Mutational analysis of a minibinder against a Cytophagales lipocalin-like domain-containing protein

An aspartate set in a β-strand, its charge close to a patch of aromatic and aliphatic side chains, distinguished the site examined on the target, a lipocalin-like domain-containing protein from Cytophagales. The starting design, a 74-residue minibinder, met this site mainly through its fourth helix. All structures and binding outcomes described here were predicted by computation, and none was measured.

Target sequence: MMKFNSKKTKLIILFLLYFINFSFFQKKELDSRIVGKWTNIFAKDVHGEIIKDDFYKKGYVDTFLKNGQLLIDPNFLRDDLKRNGIKEPLDYSLIPTFSWRTFNDQILEISGSGETQQIRYGFLGDTLLLGYSNGNTRYLIKRK

Starting binder sequence: SAFEELIELVEKLKEEGESSETILKKAKAFIAISGVGDEDEEKLEKIAERLAKLSDKAVKVYTSYAKRIKGYFQ

The two are predicted to dock like this:
């Protein structure tokens, strides 16, 4: 009759718990395919219907830099200032800064304005697709 | 986020008619208790200085921007 060695069993469980904790650390990198300038064209809902939001066909260009910075097109805010009749010039120091990084060629993490969000991403030809937890998909086209 | 809470605080204080000096004083107090690091405190204090000098209408646009950009990422 073979008996379990409780010392060996506890040691194995401890290694498994230790290994599980290490596997929570994901490799961080910057996917070079994302680097560049991207126009936010539209988003679609889970049914494939176009969502006409504030970015719909506006031509705003966001820039993903090699150094991990994300530059949101300042014209988005400049246009809002103009629409509201504000004569004061855009103060760039009041535009939130963003950073980006990728994990396992699958997750785009964007940080800024005191928040961090993880977004699934993929490519369809030259189109970058961002998949959100609510089922929406955003389509971006690379500018050159 | 501390940045969003700061902008909203400044907007509220401007609506209440507070002076730029009082707005900055209260914003610095908020930043001090927000739990951010020293480097982030300095950045937020510079932001508070600029927000306090803006018109009430301009601050509302910057507040709306933060909310609309969050929608870009959702």
């Amino acid at each position: 009759m073979m008996k379990f060695n409780s010392k060996k069993t506890k040691l194995i469980i401890l290694f498994l718990l230790y290994f599980i904790n290490f596997s929570f650390f994901q490799k961080k990198e910057l996917d070079s395919r994302i680097v560049g300038k991207w126009t936010n064209i539209f988003a679609k809902d889970v049914h494939g219907e176009i969502i006409k939001d504030d970015f719909y066909k506006k031509g705003y260009v966001d820039t993903f830099l090699k150094n991990g910075q994300l530059l949101i097109d300042p014209n988005f805010l400049r246009d809002d200032l103009k629409r509201n009749g504000i004569k004061e010039p855009l103060d760039y120091s009041l535009i939130p800064t963003f950073s980006w990084r990728t994990f396992n060629d699958q997750i785009l993490e964007i940080s800024g304005s005191g928040e961090t969000q993880q977004i699934r991403y993929g490519f369809l030809g030259d189109t970058l697709l961002l998949g959100y937890s609510n089922g929406n998909t955003r389509y971006l086209i690379k500018r050159k | 986020s501390a940045f969003e809470e700061l902008i909203e605080l400044v907007e509220k204080l401007k609506e209440e008619g507070e002076s730029s000096e009082t707005i900055l004083k209260k914003a610095k107090a908020f930043i001090a208790i927000s739990g951010v690091g020293d480097e982030d405190e300095e950045k937020l204090e510079k932001i508070a200085e600029r927000l306090a000098k803006l018109s009430d209408k301009a601050v509302k646009v910057y507040t709306s921007y933060a909310k609309r950009i969050k929608g870009y990422f959702q």

Each mutant was made from, and compared with, the incumbent, meaning the best design up to that point. All mutations were in the binder.

(1) For S1->Q, the predicted effect on binding was inconsequential. The terminal serine had hydrogen-bonded to the backbone of target S113 and rested against G114, whereas glutamine found no stable partner. Those contacts apparently contributed little, and the starting design remained the incumbent.

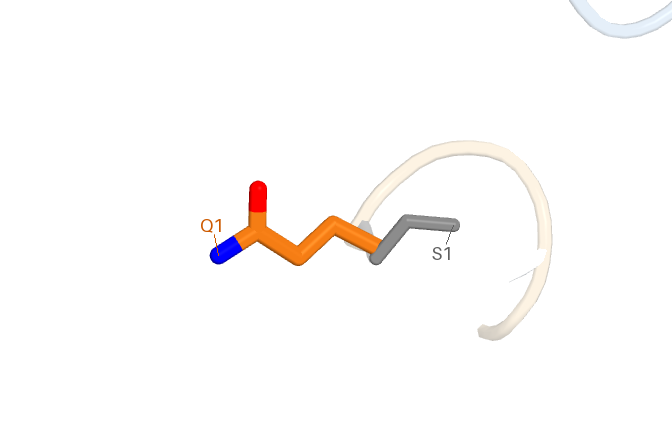
S1->Q, with the old binder laid onto the new pose and no target residue near enough to draw; close-ups show old side chains in gray, new ones in orange and target residues in blue. Throughout, dashed lines are the polar contacts of just the one model drawn; the description keeps to bonds found in a majority of the models.

(2) The call for V61->I was that predicted binding stayed flat. On helix 4, isoleucine retained valine's contacts with target L81, N84 and I86 but not with D80. The extra methylene brought no evident advantage, and valine was kept.

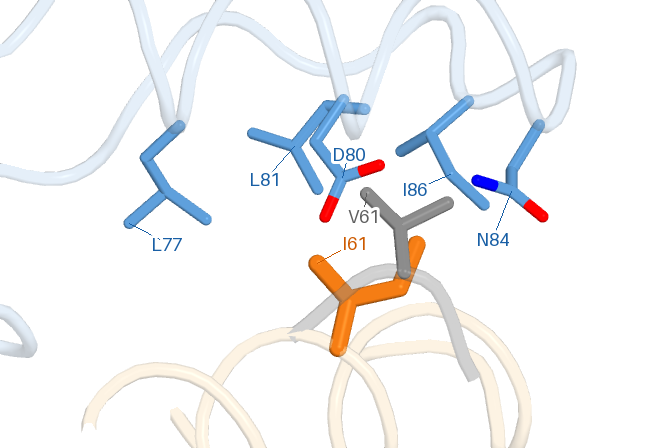
V61->I with target L77, D80, L81, N84 and I86.

(3) With Y65->S/Y72->K, predicted binding improved. Serine 65 gave up tyrosine's packing against target F76, I95 and P96, kept L77 and formed a hydrogen bond to D80. Farther along helix 4, lysine 72 replaced a hydrogen bond to target D62, the strand aspartate, with a salt bridge, while still lying against F55 and R138. Both new side chains plausibly suited the nearby carboxylates, although neither could be credited alone. The double mutant became the incumbent.

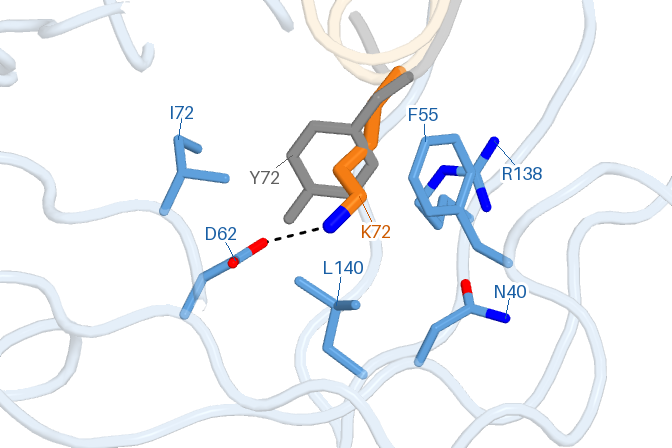
Y72->K with target N40, F55, D62, I72 and R138.

(4) In the modelled complex, F3->R was an affinity-enhancing change. The helix 1 phenylalanine had only grazed target L94 and S113, whereas arginine hydrogen-bonded to the backbone of S93 and I95. A long hydrogen-bond donor probably suited this accessible stretch of main chain better than a loosely placed ring. The mutation was carried forward.

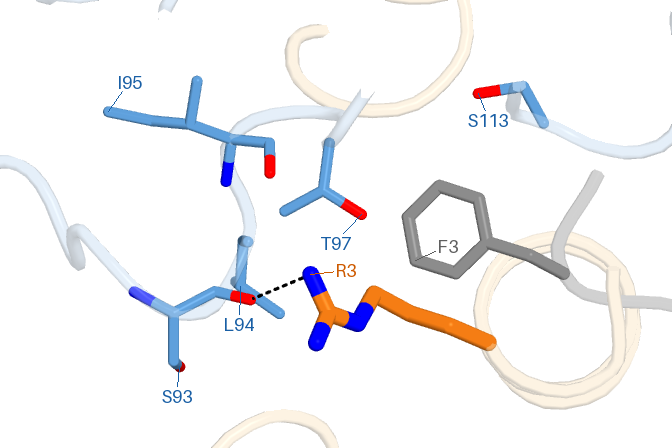
F3->R with target S93, L94, I95, T97 and S113.

(5) In the I69->L/F73->L mutant, the binder's predicted hold on the target was essentially unchanged. Leucine 69 kept target I72, F76 and P96 and exchanged F98 for F55, while leucine 73 left L70, I72 and I110 for F98. This hydrophobic patch seemed to accept more than one arrangement of nonpolar side chains. Neither mutation was retained.

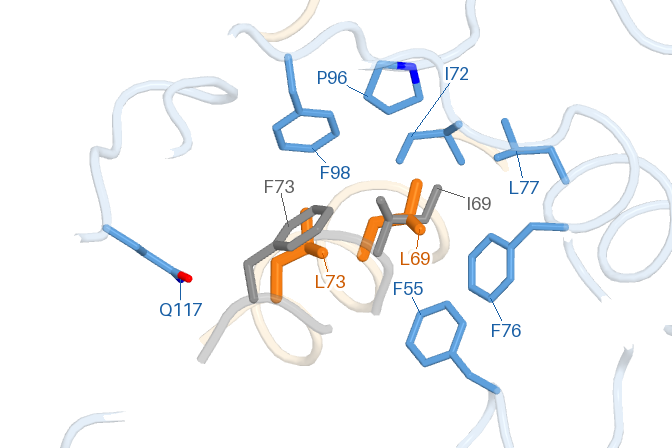
I69->L/F73->L with target F55, I72, F76, P96 and F98.

(6) K72->D was set against the incumbent, and its predicted binding was inferior. The salt bridge to target D62 and the packing against F55 disappeared, and a new salt bridge to R138 did not compensate. Although both charges were within reach, the position appeared to prefer a long side chain able to pair with D62. Lysine stayed.

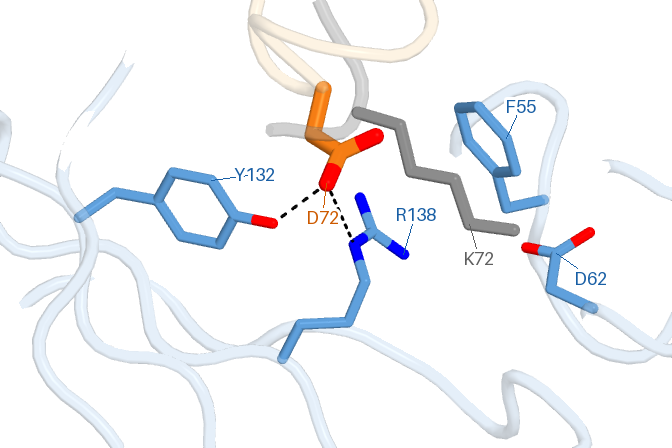
K72->D with target F55, D62, Y132 and R138.

(7) For Y62->W, the computed verdict was detrimental. The helix 4 tyrosine had lain among target L77, L81, L90 and L94 and hydrogen-bonded to the backbone of D91. Tryptophan lost L81 and L90 and bonded to the L94 backbone instead. The larger indole may have fitted poorly among these leucines, and it was discarded.

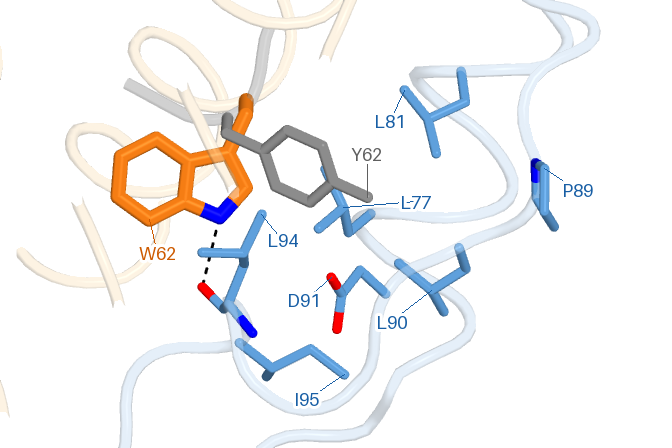
Y62->W with target L77, L81, L90, D91 and L94.

(8) The call for I47->T/Q74->N was that modelled binding stayed level. On helix 3, isoleucine had rested against target S93, while threonine only brushed S93 and L94. At the C terminus, asparagine hydrogen-bonded to target Q117, where glutamine had bonded to E115. Both positions seemed peripheral, and the incumbent stood.

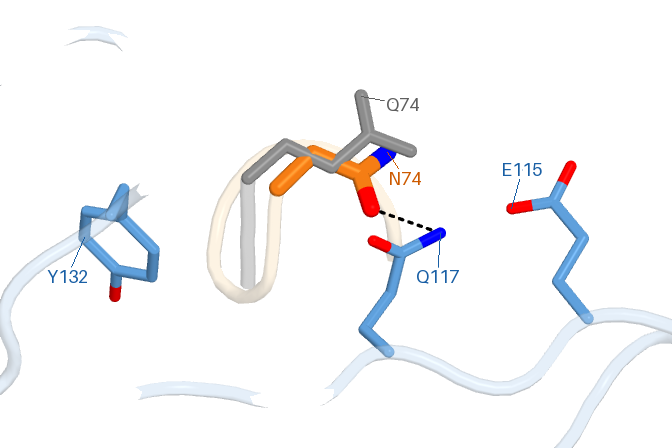
Q74->N with target E115, Q117 and Y132.

(9) With L51->Y, predicted binding held steady. Tyrosine lay against target L94 from helix 3, just as leucine had. The ring was accommodated but reached no additional partner, so leucine was retained.

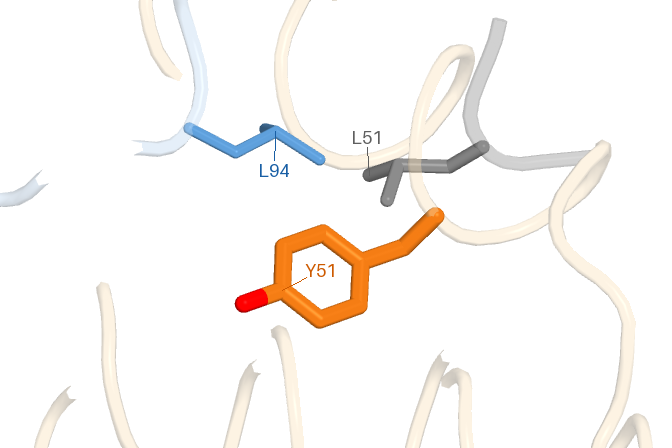
L51->Y with target L94.

(10) In the modelled complex, Y62->S was an affinity-enhancing change. Serine touched only target L94, giving up L77, L81, L90 and the hydrogen bond to the D91 backbone. Elsewhere, binder E4 gained a hydrogen bond to the target S113 backbone, and binder L51 and V61 reached target D91 and I86, respectively, while some other contacts lapsed. The local losses did not explain the gain; removing bulk may have let the helix settle better, consistent with the tryptophan result. This mutant became the incumbent.

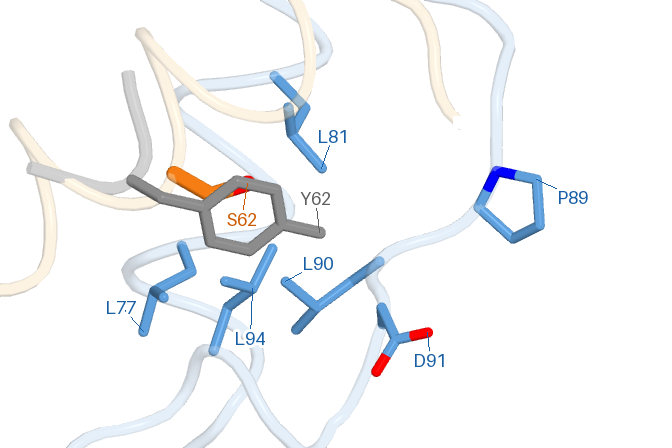
Y62->S with target L77, L81, L90, D91 and L94.

(11) In the K72->R mutant, the binder's computed hold on the target was about the same. Arginine preserved the salt bridge to target D62 and the packing against F55 and R138, but placed its charge near that of R138. Either long cation evidently served, and lysine was kept.

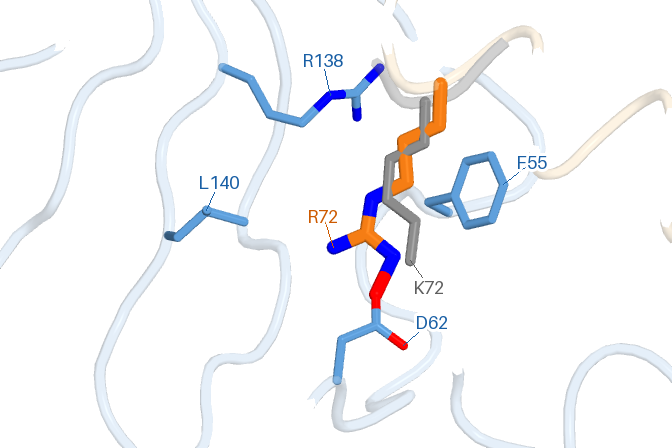
K72->R with target F55, D62, R138 and L140.

(12) F73->N was compared with the incumbent, and its predicted binding was far inferior. At the end of helix 4, phenylalanine had nestled among target L70, I72, F98 and I110. Asparagine left this cluster altogether, lying against target Y132 and N136 with a main-chain hydrogen bond to N134. A small polar amide presumably could not replace a hydrophobic anchor, and the mutant was dropped.

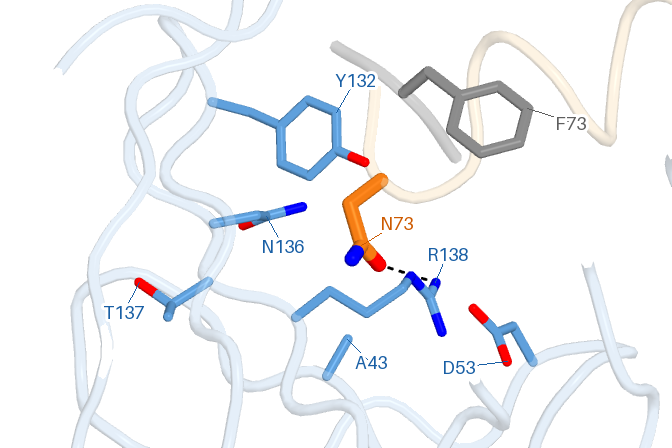
F73->N, with the old binder laid onto the new pose, beside target Y132, N136, T137 and R138.

(13) For K70->Q/F73->Y, the predicted effect was inconsequential. Glutamine 70 stayed against target S113 but moved its hydrogen bond to E115. Tyrosine 73 lost target F98, kept L70, I72 and I110, and added a hydrogen bond to D62. A hydroxyl seemed tolerable while the ring remained in the cluster. The incumbent was unchanged.

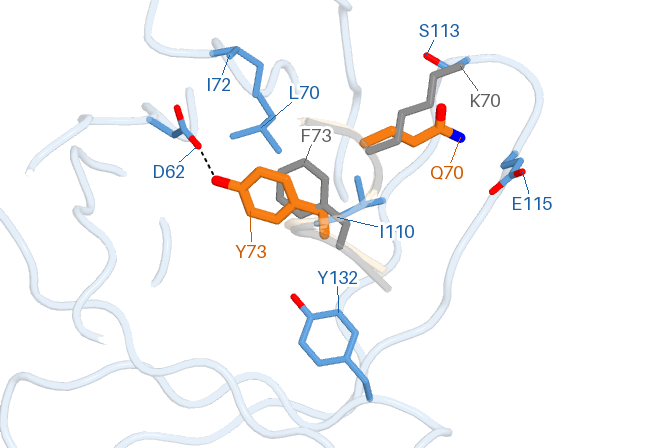
K70->Q/F73->Y with target D62, L70, I72, I110, S113 and E115.

(14) The call for S65->Y/R68->K was that predicted binding fell sharply. The restored tyrosine contacted target L77, L90, L94 and P96 but lacked serine's hydrogen bond to D80. One helical turn away, lysine kept arginine's salt bridge to target D80 and lost the one to D54. Renewed bulk at 65, weaker pairing with the aspartates, or both could have been responsible. Neither mutation was kept.

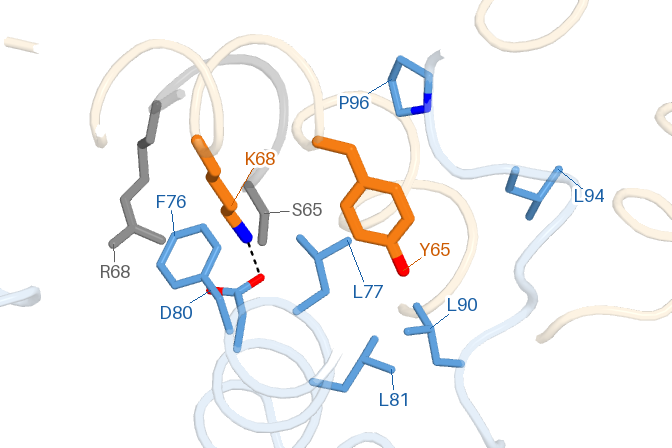
S65->Y/R68->K, with the old binder laid onto the new pose, beside target F76, L77, D80, L90, L94 and P96.

(15) With R3->Y/K70->E, predicted binding deteriorated greatly. Arginine 3 had hydrogen-bonded to target T97 and the S93 backbone, whereas tyrosine made no lasting contact, and neighbouring binder E4 lost its hydrogen bonds to target S113. Glutamate 70 still bonded to S113 and also touched target F98. The losses pointed toward position 3, as in mutant 4, but harm from the charge reversal at 70 could not be excluded. The incumbent stood.

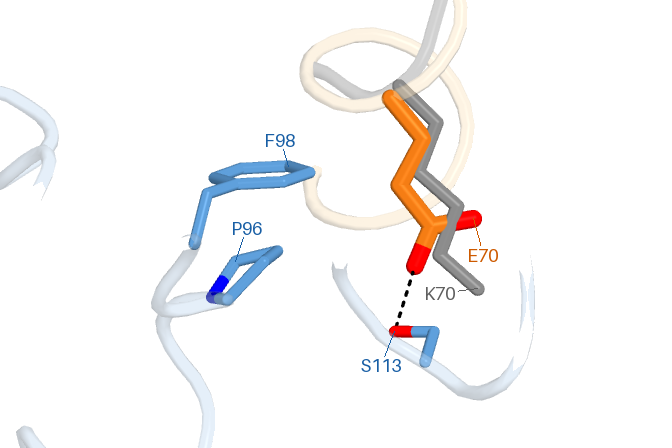
K70->E with target P96, F98 and S113.

(16) In the modelled complex, L54->S was a strongly affinity-reducing change. Leucine, in the loop before helix 4, had leaned on target E88, while serine merely skimmed E88 and L90. Binder R3 also lost its bond to target T97, and binder S62 its contact with target L94. These shifts hardly accounted for so large an effect; leucine may have supported the binder's own loop, and it was retained.

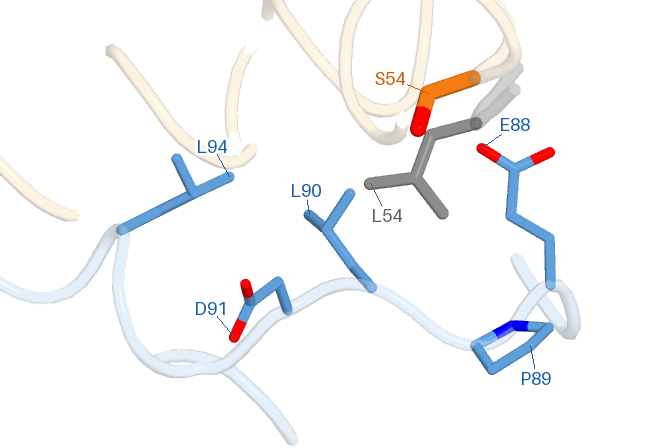
L54->S with target E88, P89, L90, D91 and L94.

(17) In the I69->V mutant, the binder's predicted hold on the target was little changed. Valine kept target I72, F76, P96 and F98 and lost only L77. As with leucine earlier, nonpolar character seemed to matter more than exact shape. Isoleucine stayed.

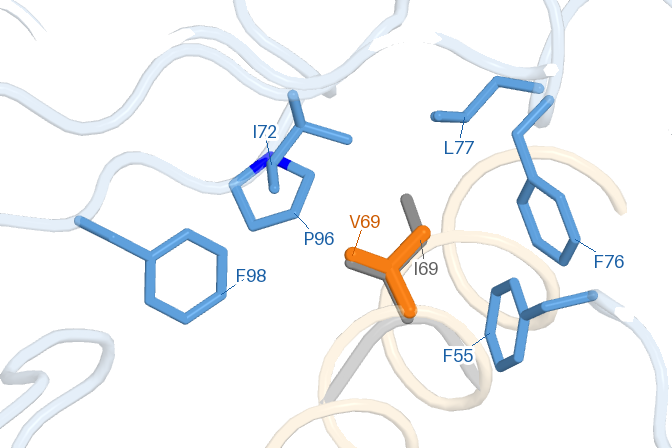
I69->V with target I72, F76, L77, P96 and F98.

(18) K70->S was set against the incumbent, and its predicted binding was practically indistinguishable. Lysine had touched and hydrogen-bonded to target S113, whereas serine had no persistent partner. That interaction therefore appeared dispensable, though the mutation offered no gain and was not adopted.

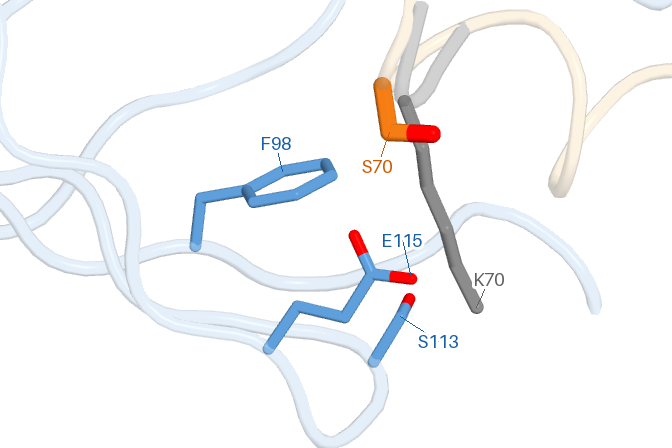
K70->S with target F98, S113 and E115.

The best design overall was mutant 10, carrying F3->R/Y62->S/Y65->S/Y72->K. It was predicted to bind far better than the starting design, and its interface was modelled with confidence.

Final binder sequence: SAREELIELVEKLKEEGESSETILKKAKAFIAISGVGDEDEEKLEKIAERLAKLSDKAVKVSTSSAKRIKGKFQ

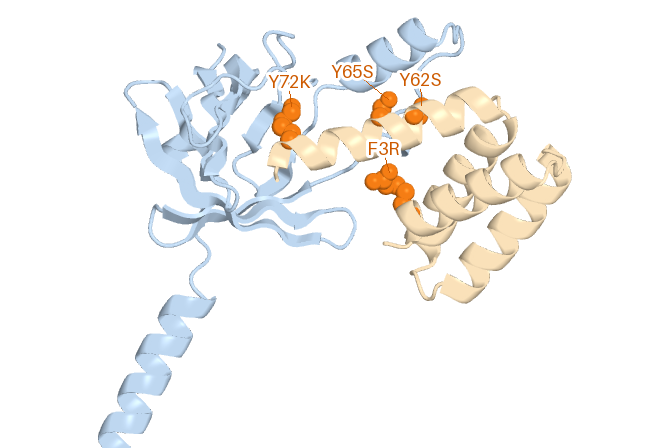
The final complex, with the target in pale blue, the binder in pale orange and the side chains that differ from the start as orange spheres.

Taken together, the predictions favored a fourth helix that combined hydrophobic anchors with partners for the target's aspartates. Binder position 73 called for a sizeable hydrophobic side chain among target L70, I72, F98 and I110, and position 69 accepted each aliphatic residue tried. Lysine or arginine at 72 paired with target D62. Serine at 65 and arginine at 68 engaged target D80, with the arginine also reaching D54, although their separate contributions were not resolved. At 62, serine was preferred to either aromatic residue, despite its sparser contacts.

Outside that helix, the predictions favored arginine at binder position 3, bonding to the target backbone around S93, and leucine at loop position 54. Binder positions 1, 47, 51, 61 and 74 tolerated the changes tried, as did 70 with uncharged polar residues. The models argued against an acid at 72, a small polar residue at 73 or 54, added bulk at 62, and the pairs S65->Y/R68->K and R3->Y/K70->E.